User: The target is a transglycosylase SLT domain-containing protein from Rhodobacterales: MGRRLAVLSLLALGACGGSSSVSQPKGLRSNGLYPNETPRLRQQINSWARHYDVPPTLVQRVVLRESQHRPGARNGPYYGLMQIAPQTARTMGHRGPASNLLDADTNLRYGVKYLRGAWLVAEGDADAAIGWYSRGYYYEAKRKGLLKVTGLRS

The starting design is a 92-residue minibinder: GMTVADFLKHAKDAKEDAQETSRAEANGTLSEEELAEEFSDLQFLADFLGGKIKVMADFVTDEELRQMVEAYNAFMKDFTEGLAKFEELKNQ

Folding the sequences together gives this model.
């Protein structure tokens, strides 16, 4: 009962990602896409955001900040659209070579999963979620009793 | 991404957690099941932080790498001492 109700409540809250027609994020071109964003990439972002129940606008903010929608971005140990480190991706369930994280779909699969944990820790504060995503949130998740639900405890 | 400073903070927090877990073990303030969960969490951190050093090593200065390894080893020392005592008690 309570677990199903909590999941339904989270889904309802996660569905609050409304149309962008009222408010357009800064940096969009006239076609509604970011400069390096393809229609296919937009579909992939929206699909993974839906899959993990993360606001699509939050995923967009992270992708823009981290790589400017460039799937091949590399900065030190960080790979691809969401600039995820291979050890972080492994914690989220990725197996295989780090170069897989330069594939847009693969990067989003594990990056959005990690962002979901930051989102939960941030309790609906998008600015805080971006900060947690960047710094790591293990001890905040532990303090809030969220280690299992974020995937940081099996 | 995680900066060197972020890593050092996590390693310091992990060391403090390992010390606290060892005190709880010595004082008998946690059950065997609770201790097992704490040591399992610390093992996760050991693997995660060790892996993070491997991926960051080529992208930080030599001094930064020394600091990261030092902090990690300090955590690992306290963690492995506590875990060894826990494993001995389980086998008794």
């Amino acid at each position: 009962m309570g677990r199903r109700l909590a999941v339904l409540s989270l889904l309802a809250l996660g569905a609050c990602g409304g149309s962008s027609s009222v408010s357009q994020p800064k940096g969009l071109r006239s076609n509604g896409l970011y400069p390096n964003e393809t229609p296919r990439l937009r579909q992939q972002i929206n699909s993974w955001a839906r899959h993990y129940d993360v606001p699509p606008t939050l995923v967009q903010r992270v992708v823009l900040r981290e790589s400017q929608h460039r799937p091949g971005a590399r900065n030190g140990p960080y790979y691809g659209l969401m600039q995820i480190a291979p050890q972080t991706a492994r914690t989220m369930g990725h197996r295989g070579p780090a170069s897989n994280l330069l594939d847009a779909d693969t990067n989003l699969r594990y990056g959005v999963k990690y962002l979901r944990g930051a989102w939960l820790v941030a309790e609906g504060d998008a600015d805080a979620a971006i900060g947690w995503y960047s710094r790591g949130y293990y001890y905040e998740a532990k303090r809030k009793g969220l280690l299992k639900v974020t995937g940081l405890r099996s | 991404g995680m900066t060197v400073a972020d890593f050092l903070k996590h390693a310091k927090d992990a060391k403090e957690d390992a010390q606290e877990t060892s005190r709880a073990e010595a004082n008998g303030t946690l059950s065997e099941e609770e201790l097992a969960e704490e040591f399992s969490d610390l093992q996760f951190l050991a693997d995660f932080l060790g892996g993070k050093i491997k991926v960051m090593a080529d992208f930080v200065t030599d001094e930064e790498l020394r600091q990261m390894v030092e902090a990690y080893n300090a955590f690992m020392k306290d963690f492995t001492e506590g875990l060894a005592k826990f494993e001995e008690l389980k086998n008794q």

Where does it sit?

Model: Its N-terminus and first helix follow the target from Ser134 to Lys142. Its second helix runs past target Arg153, Tyr138 and Gln87 toward Pro77. All structures and outcomes here are computed, and no experiment confirms them.

User: With the starting design as the baseline, tell me if M2F with K52S compromises predicted binding.

Model: It doesn't; predicted binding strengthens greatly. Binder Phe2 keeps methionine's backbone hydrogen bonds to target Tyr78 and Ser134 and adds packing against Arg135, whose long side chain can suit a ring. In helix 2, Ser52 gives up lysine's hydrogen bond to target Thr88 and only grazes Gln87. Either edit could be responsible, and both enter the baseline.

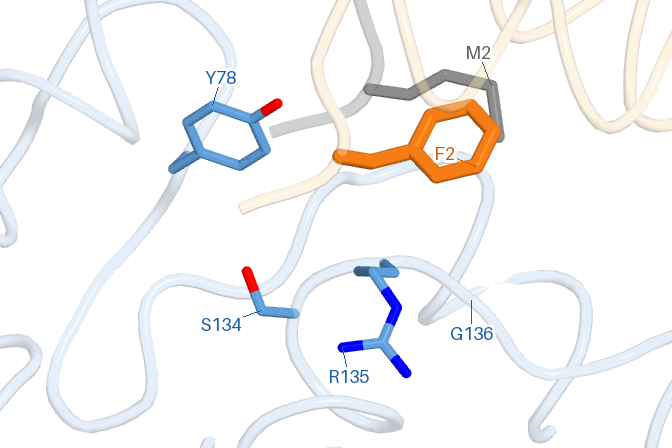
M2F beside target Tyr78, Ser134 and Arg135, with the old side chain gray, the new one orange and target residues blue. Here and below, any dashes link polar atoms that lie close in one sampled model; only those that persist from model to model count as bonds in the text.

User: If the binder carried E38K and F48L, would binding get stronger?

Model: No, it is predicted to weaken instead. Binder Glu38's salt bridge with target Lys142 becomes a meeting of positive charges, and Leu48 barely reaches the target's Gln87, where phenylalanine packed. Both plausibly hurt.

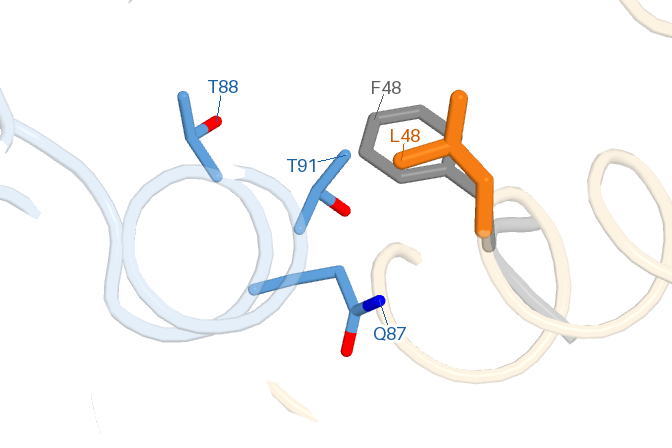
F48L near target Gln87 and Thr91.

User: Does binding get worse or better with D17N and F48W?

Model: Most likely neither, by the prediction. Binder Asn17 keeps the hydrogen bond and packing with target Tyr139 but loses the Lys142 salt bridge, which binder Asp41 picks up, perhaps compensating. Trp48 still rests on target Gln87. The baseline stays.

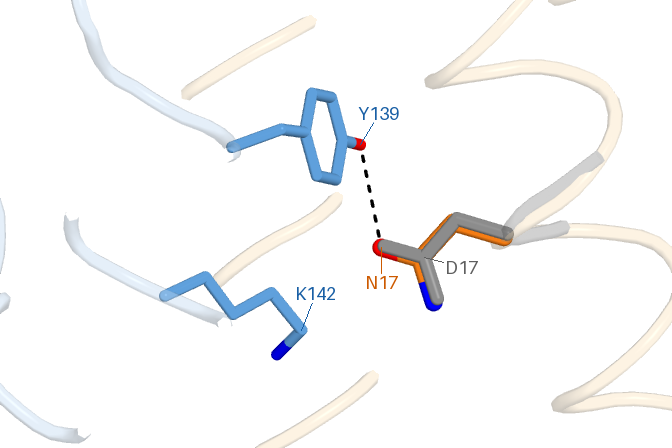
D17N beside target Tyr139 and Lys142.

User: With D6H and S52K, is binding tightened or loosened?

Model: Greatly loosened, by the look of the prediction. Binder His6 lies against target Arg135 as aspartate did, but without the complementary charge. Lys52 regains its hydrogen bond to target Thr88, so that bond is not enough to rescue this mutant.

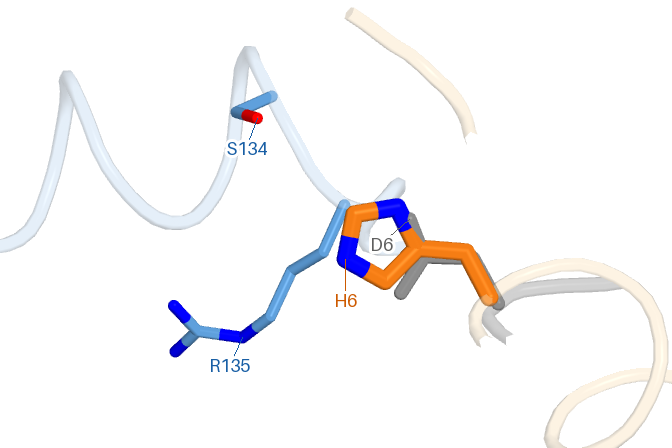
D6H near target Ser134 and Arg135.

User: Does the A5V, F59R mutant bind more tightly than the baseline?

Model: No, far less tightly in the prediction, with no reliable placement on the target. Binder Ala5 had no steady contact, while Phe59 covered the target's Gly76 and Pro77. Losing that ring is a plausible cause, but new contacts can't be judged.

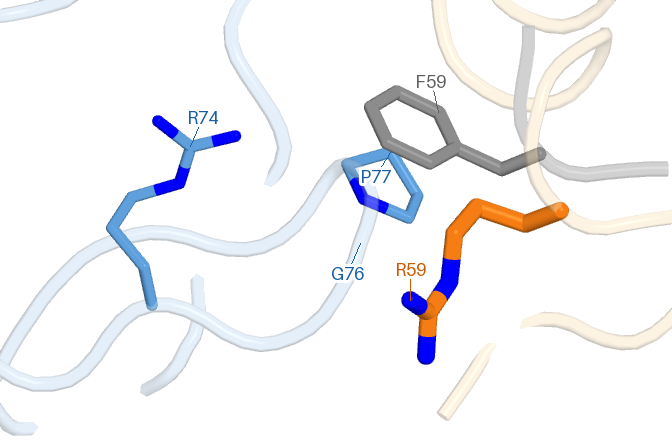
F59R near target Arg74, Gly76 and Pro77.

User: Tell me if F44W with F48W compromises binding.

Model: Yes, predicted binding is badly compromised. Binder Trp44 meets target Thr91, Tyr138 and Leu152 just as phenylalanine did, and Trp48 stays on Gln87, so the contacts don't explain it. Since Trp48 is tolerated alongside Asn17, excess bulk at 44 is the likelier cause.

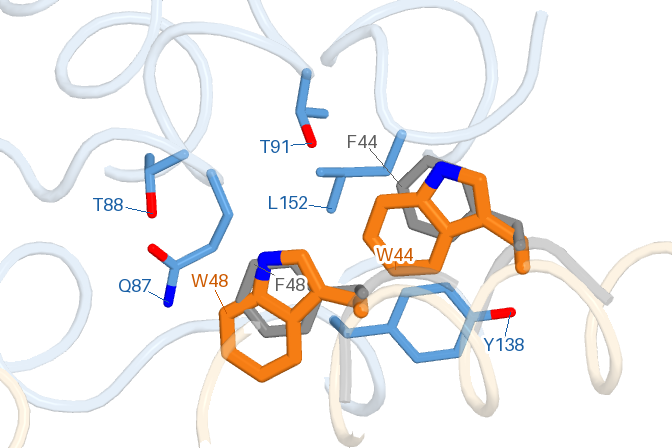
F44W and F48W among target Gln87, Thr91, Tyr138 and Leu152.

User: Would D17G and F59Y make binding stronger?

Model: No, it is expected to weaken sharply. Binder Tyr59 keeps the ring packing and adds a hydrogen bond to target Arg74. However, Gly17 loses its bonds to target Tyr139 and Lys142, and binder Ala14 also leaves Tyr139. Glycine tends to destabilize helices, which may contribute.

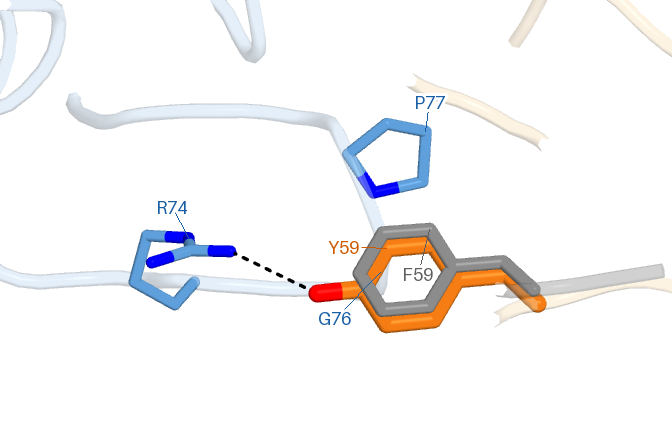
F59Y beside target Arg74, Gly76 and Pro77.

User: Is binding worse or better with E37A and F59L?

Model: Much worse, most likely, and the predicted arrangement is uncertain. The edits remove binder Glu37's salt bridge to target Arg153 and the ring over target Pro77. Both mutants lacking an aromatic at 59 lose a dependable pose, though each carries another edit.

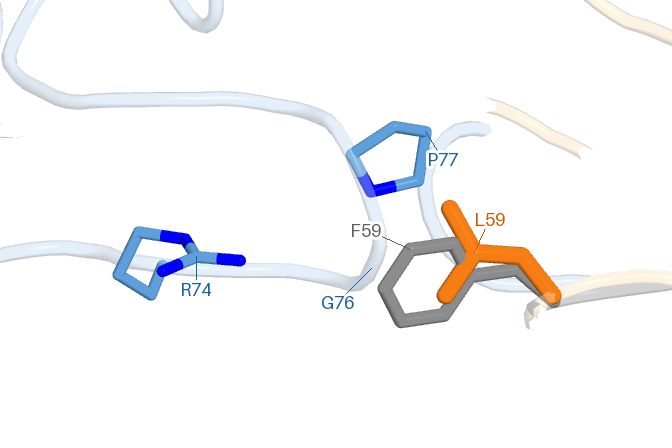
F59L, laid onto the earlier design's pose, near target Gly76 and Pro77.

User: Do D6S and A14L tighten or loosen binding?

Model: They loosen it greatly in the prediction, again leaving the pose unresolved. Serine removes the binder's negative charge beside target Arg135, and leucine may be too large where binder Ala14 fitted against target Tyr139.

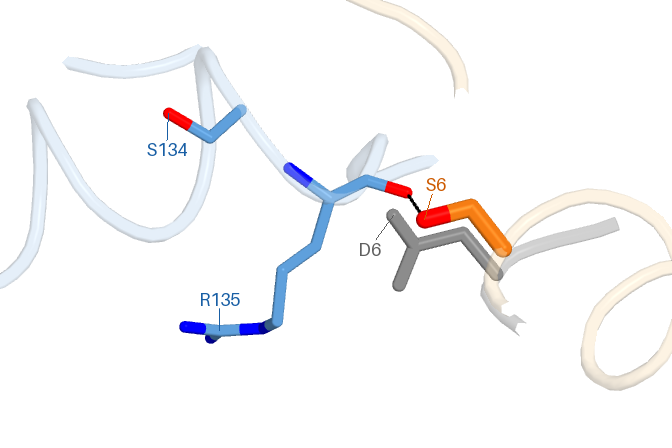
D6S near target Ser134 and Arg135.

User: Does the A5Q, E37W mutant bind more tightly?

Model: No, it is modelled to bind less tightly. Binder Gln5, like alanine, finds no lasting partner. Trp37 still leans on target Arg153 but cannot form glutamate's salt bridge.

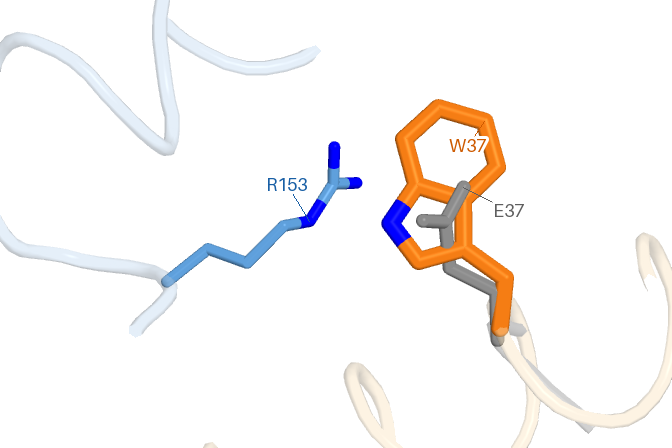
E37W beside target Arg153.

User: Tell me if G1K with S52M compromises binding.

Model: It doesn't; it strengthens predicted binding. Binder Gly1 offered only a backbone hydrogen bond to target Ser134. Lys1 keeps it, lies along target Asn75, Tyr78 and Gln83, and forms a salt bridge with Glu66. Met52 packs against target Ala85 and Gln87, which serine hardly reached, and binder Val55 also gains Gln87. Both edits may help, and both join the baseline.

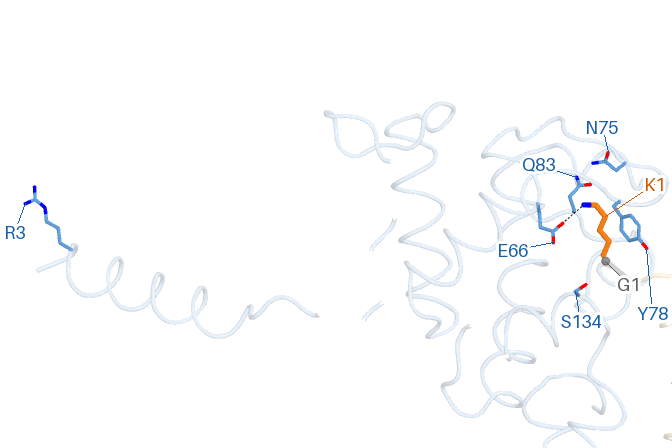
G1K among target Glu66, Asn75, Tyr78, Gln83 and Ser134.

User: If the binder carried F44Y and V55A, would binding get stronger?

Model: No, the prediction has it weakening. Binder Tyr44 keeps phenylalanine's neighbors but brings a hydroxyl into largely nonpolar surroundings. Ala55 loses most of valine's packing against target Pro77, Pro86 and Gln87.

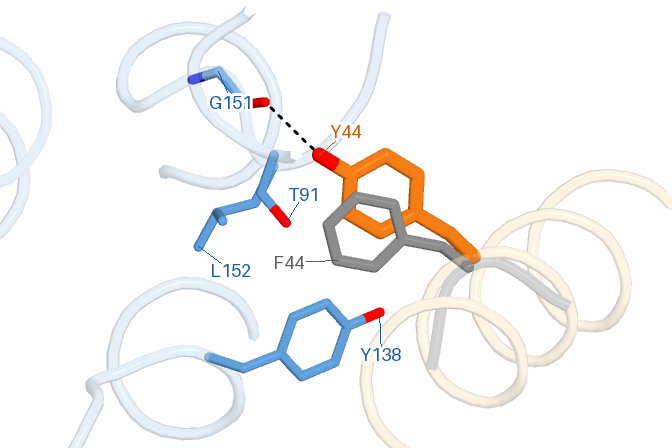
F44Y among target Thr91, Tyr138 and Leu152.

User: Does binding get worse or better with D6E and E38F?

Model: Far worse, as computed. Binder Glu6 keeps the charge and the contact with target Arg135, but Phe38 loses the Lys142 salt bridge and gains nothing. The binder's N-terminal contacts also rearrange, so glutamate's extra length may matter too.

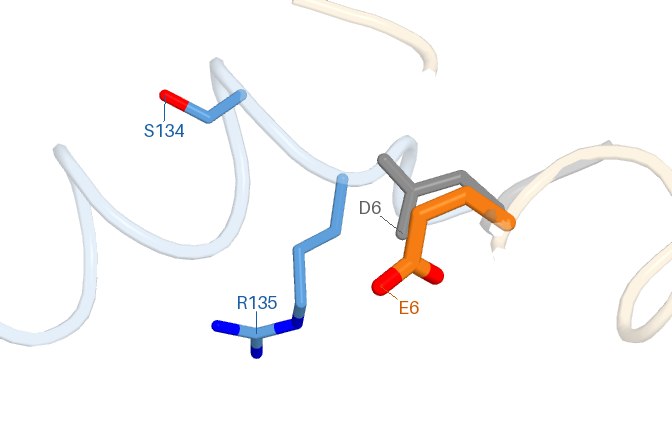
D6E near target Ser134 and Arg135.

User: With D41P and F44Y, is binding tightened or loosened?

Model: Greatly loosened, in the model. Binder Pro41 trades aspartate's salt bridge with target Arg153 for a backbone hydrogen bond to Tyr138, and may distort helix 2. Tyr44 keeps its usual partners. This loss exceeds that of the earlier Tyr44 mutant, which points toward proline.

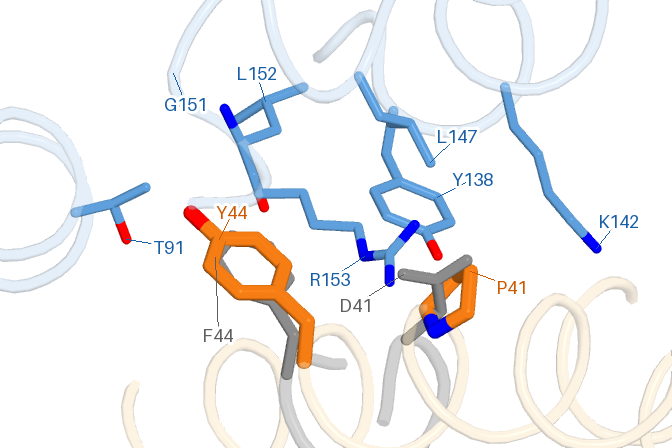
D41P and F44Y near target Tyr138, Leu152 and Arg153.

User: Does the D6S, F48K mutant bind more tightly than the baseline?

Model: No, predicted binding is far weaker. Binder Ser6 stays against target Arg135 and hydrogen bonds to its backbone, but lacks the charge. Lys48 only skims the surface around target Gln87, where the ring packed, and binder Lys1 loses several contacts.

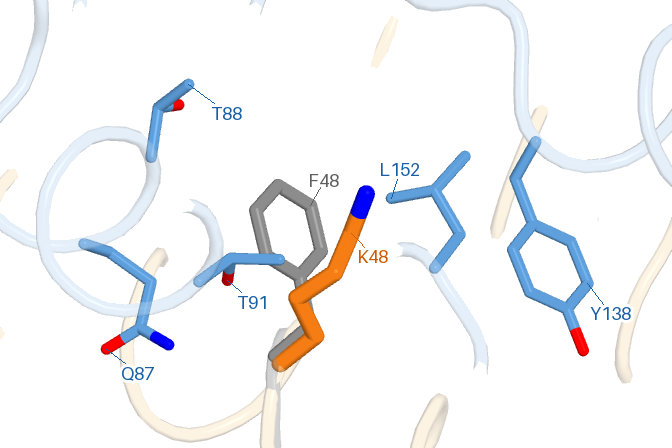
F48K near target Gln87, Thr91, Tyr138 and Leu152.

User: Tell me if E37Q with V55T compromises binding.

Model: No, predicted binding is about intact, and the baseline stays. Binder Gln37 packs on target Arg153 without a salt bridge, so that bridge seems dispensable and may not explain the Ala37 and Trp37 results. Thr55, shaped like valine, keeps target Pro86 while losing Pro77 and Gln87.

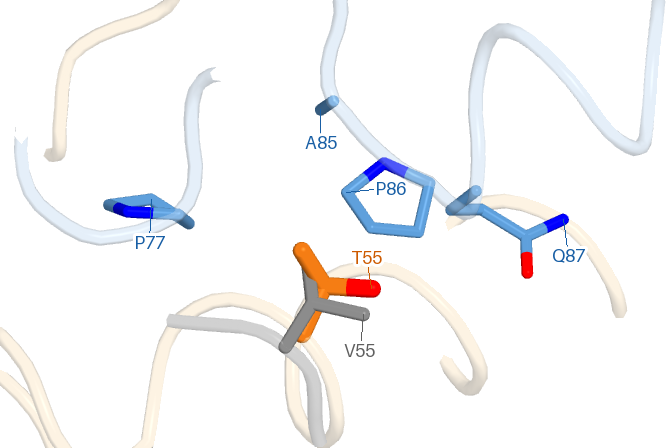
V55T near target Pro77, Pro86 and Gln87.

User: Would F2L and D6P strengthen binding?

Model: No, it is predicted to weaken greatly, and the binder shifts. Its Leu2 moves to target Pro77, losing the backbone bonds to Tyr78 and Ser134, while Pro6 leaves target Arg135. Binder Lys1 loses contacts too, suggesting that the N-terminus is dislodged.

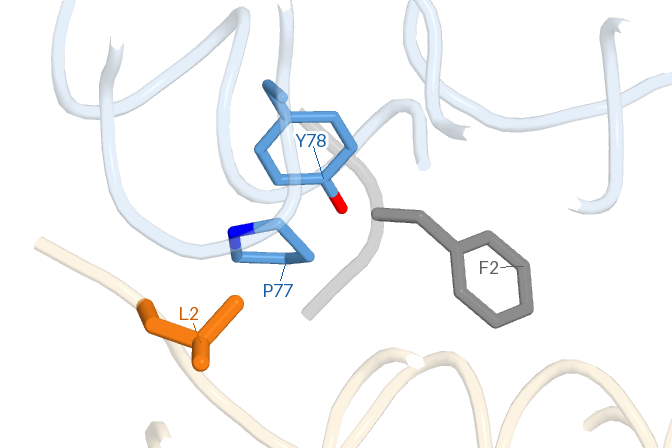
F2L near target Pro77 and Tyr78, with the old binder laid onto the new pose.

User: Which design is best overall?

Model: The one carrying G1K, M2F and K52M, with a confidently modelled interface and far stronger predicted binding than the start: KFTVADFLKHAKDAKEDAQETSRAEANGTLSEEELAEEFSDLQFLADFLGGMIKVMADFVTDEELRQMVEAYNAFMKDFTEGLAKFEELKNQ

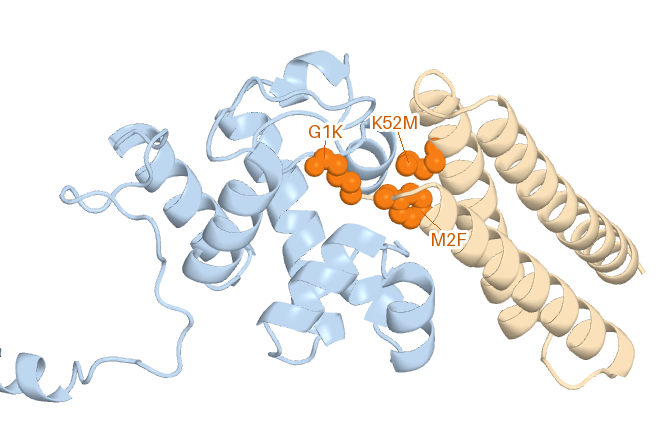
The final complex, with the target pale blue, the binder pale orange and side chains that differ from the start as orange spheres.

User: What does this target want from a binder?

Model: Paired edits leave individual roles tentative, but the predictions favor an anchored binder N-terminus: Lys1 reaching target Glu66, and Phe2 against Arg135 with its backbone bonded to Tyr78 and Ser134. They favor binder Asp6 near target Arg135, acids at 38 and 41 facing Lys142 and Arg153, and a small Ala14 plus a hydrogen-bonding residue at 17 against Tyr139.

From helix 2 onward, they favor binder Phe44 against target Tyr138 and Leu152, an aromatic at 48 and Met52 against Gln87, a valine-sized residue at 55, and Phe59 over Pro77. Neutral amides appear tolerated at 17 and 37. The predictions argue against positive charge facing target Lys142, larger rings at binder position 44, nonaromatic residues at 48 or 59, and proline or glycine at the helical contacts.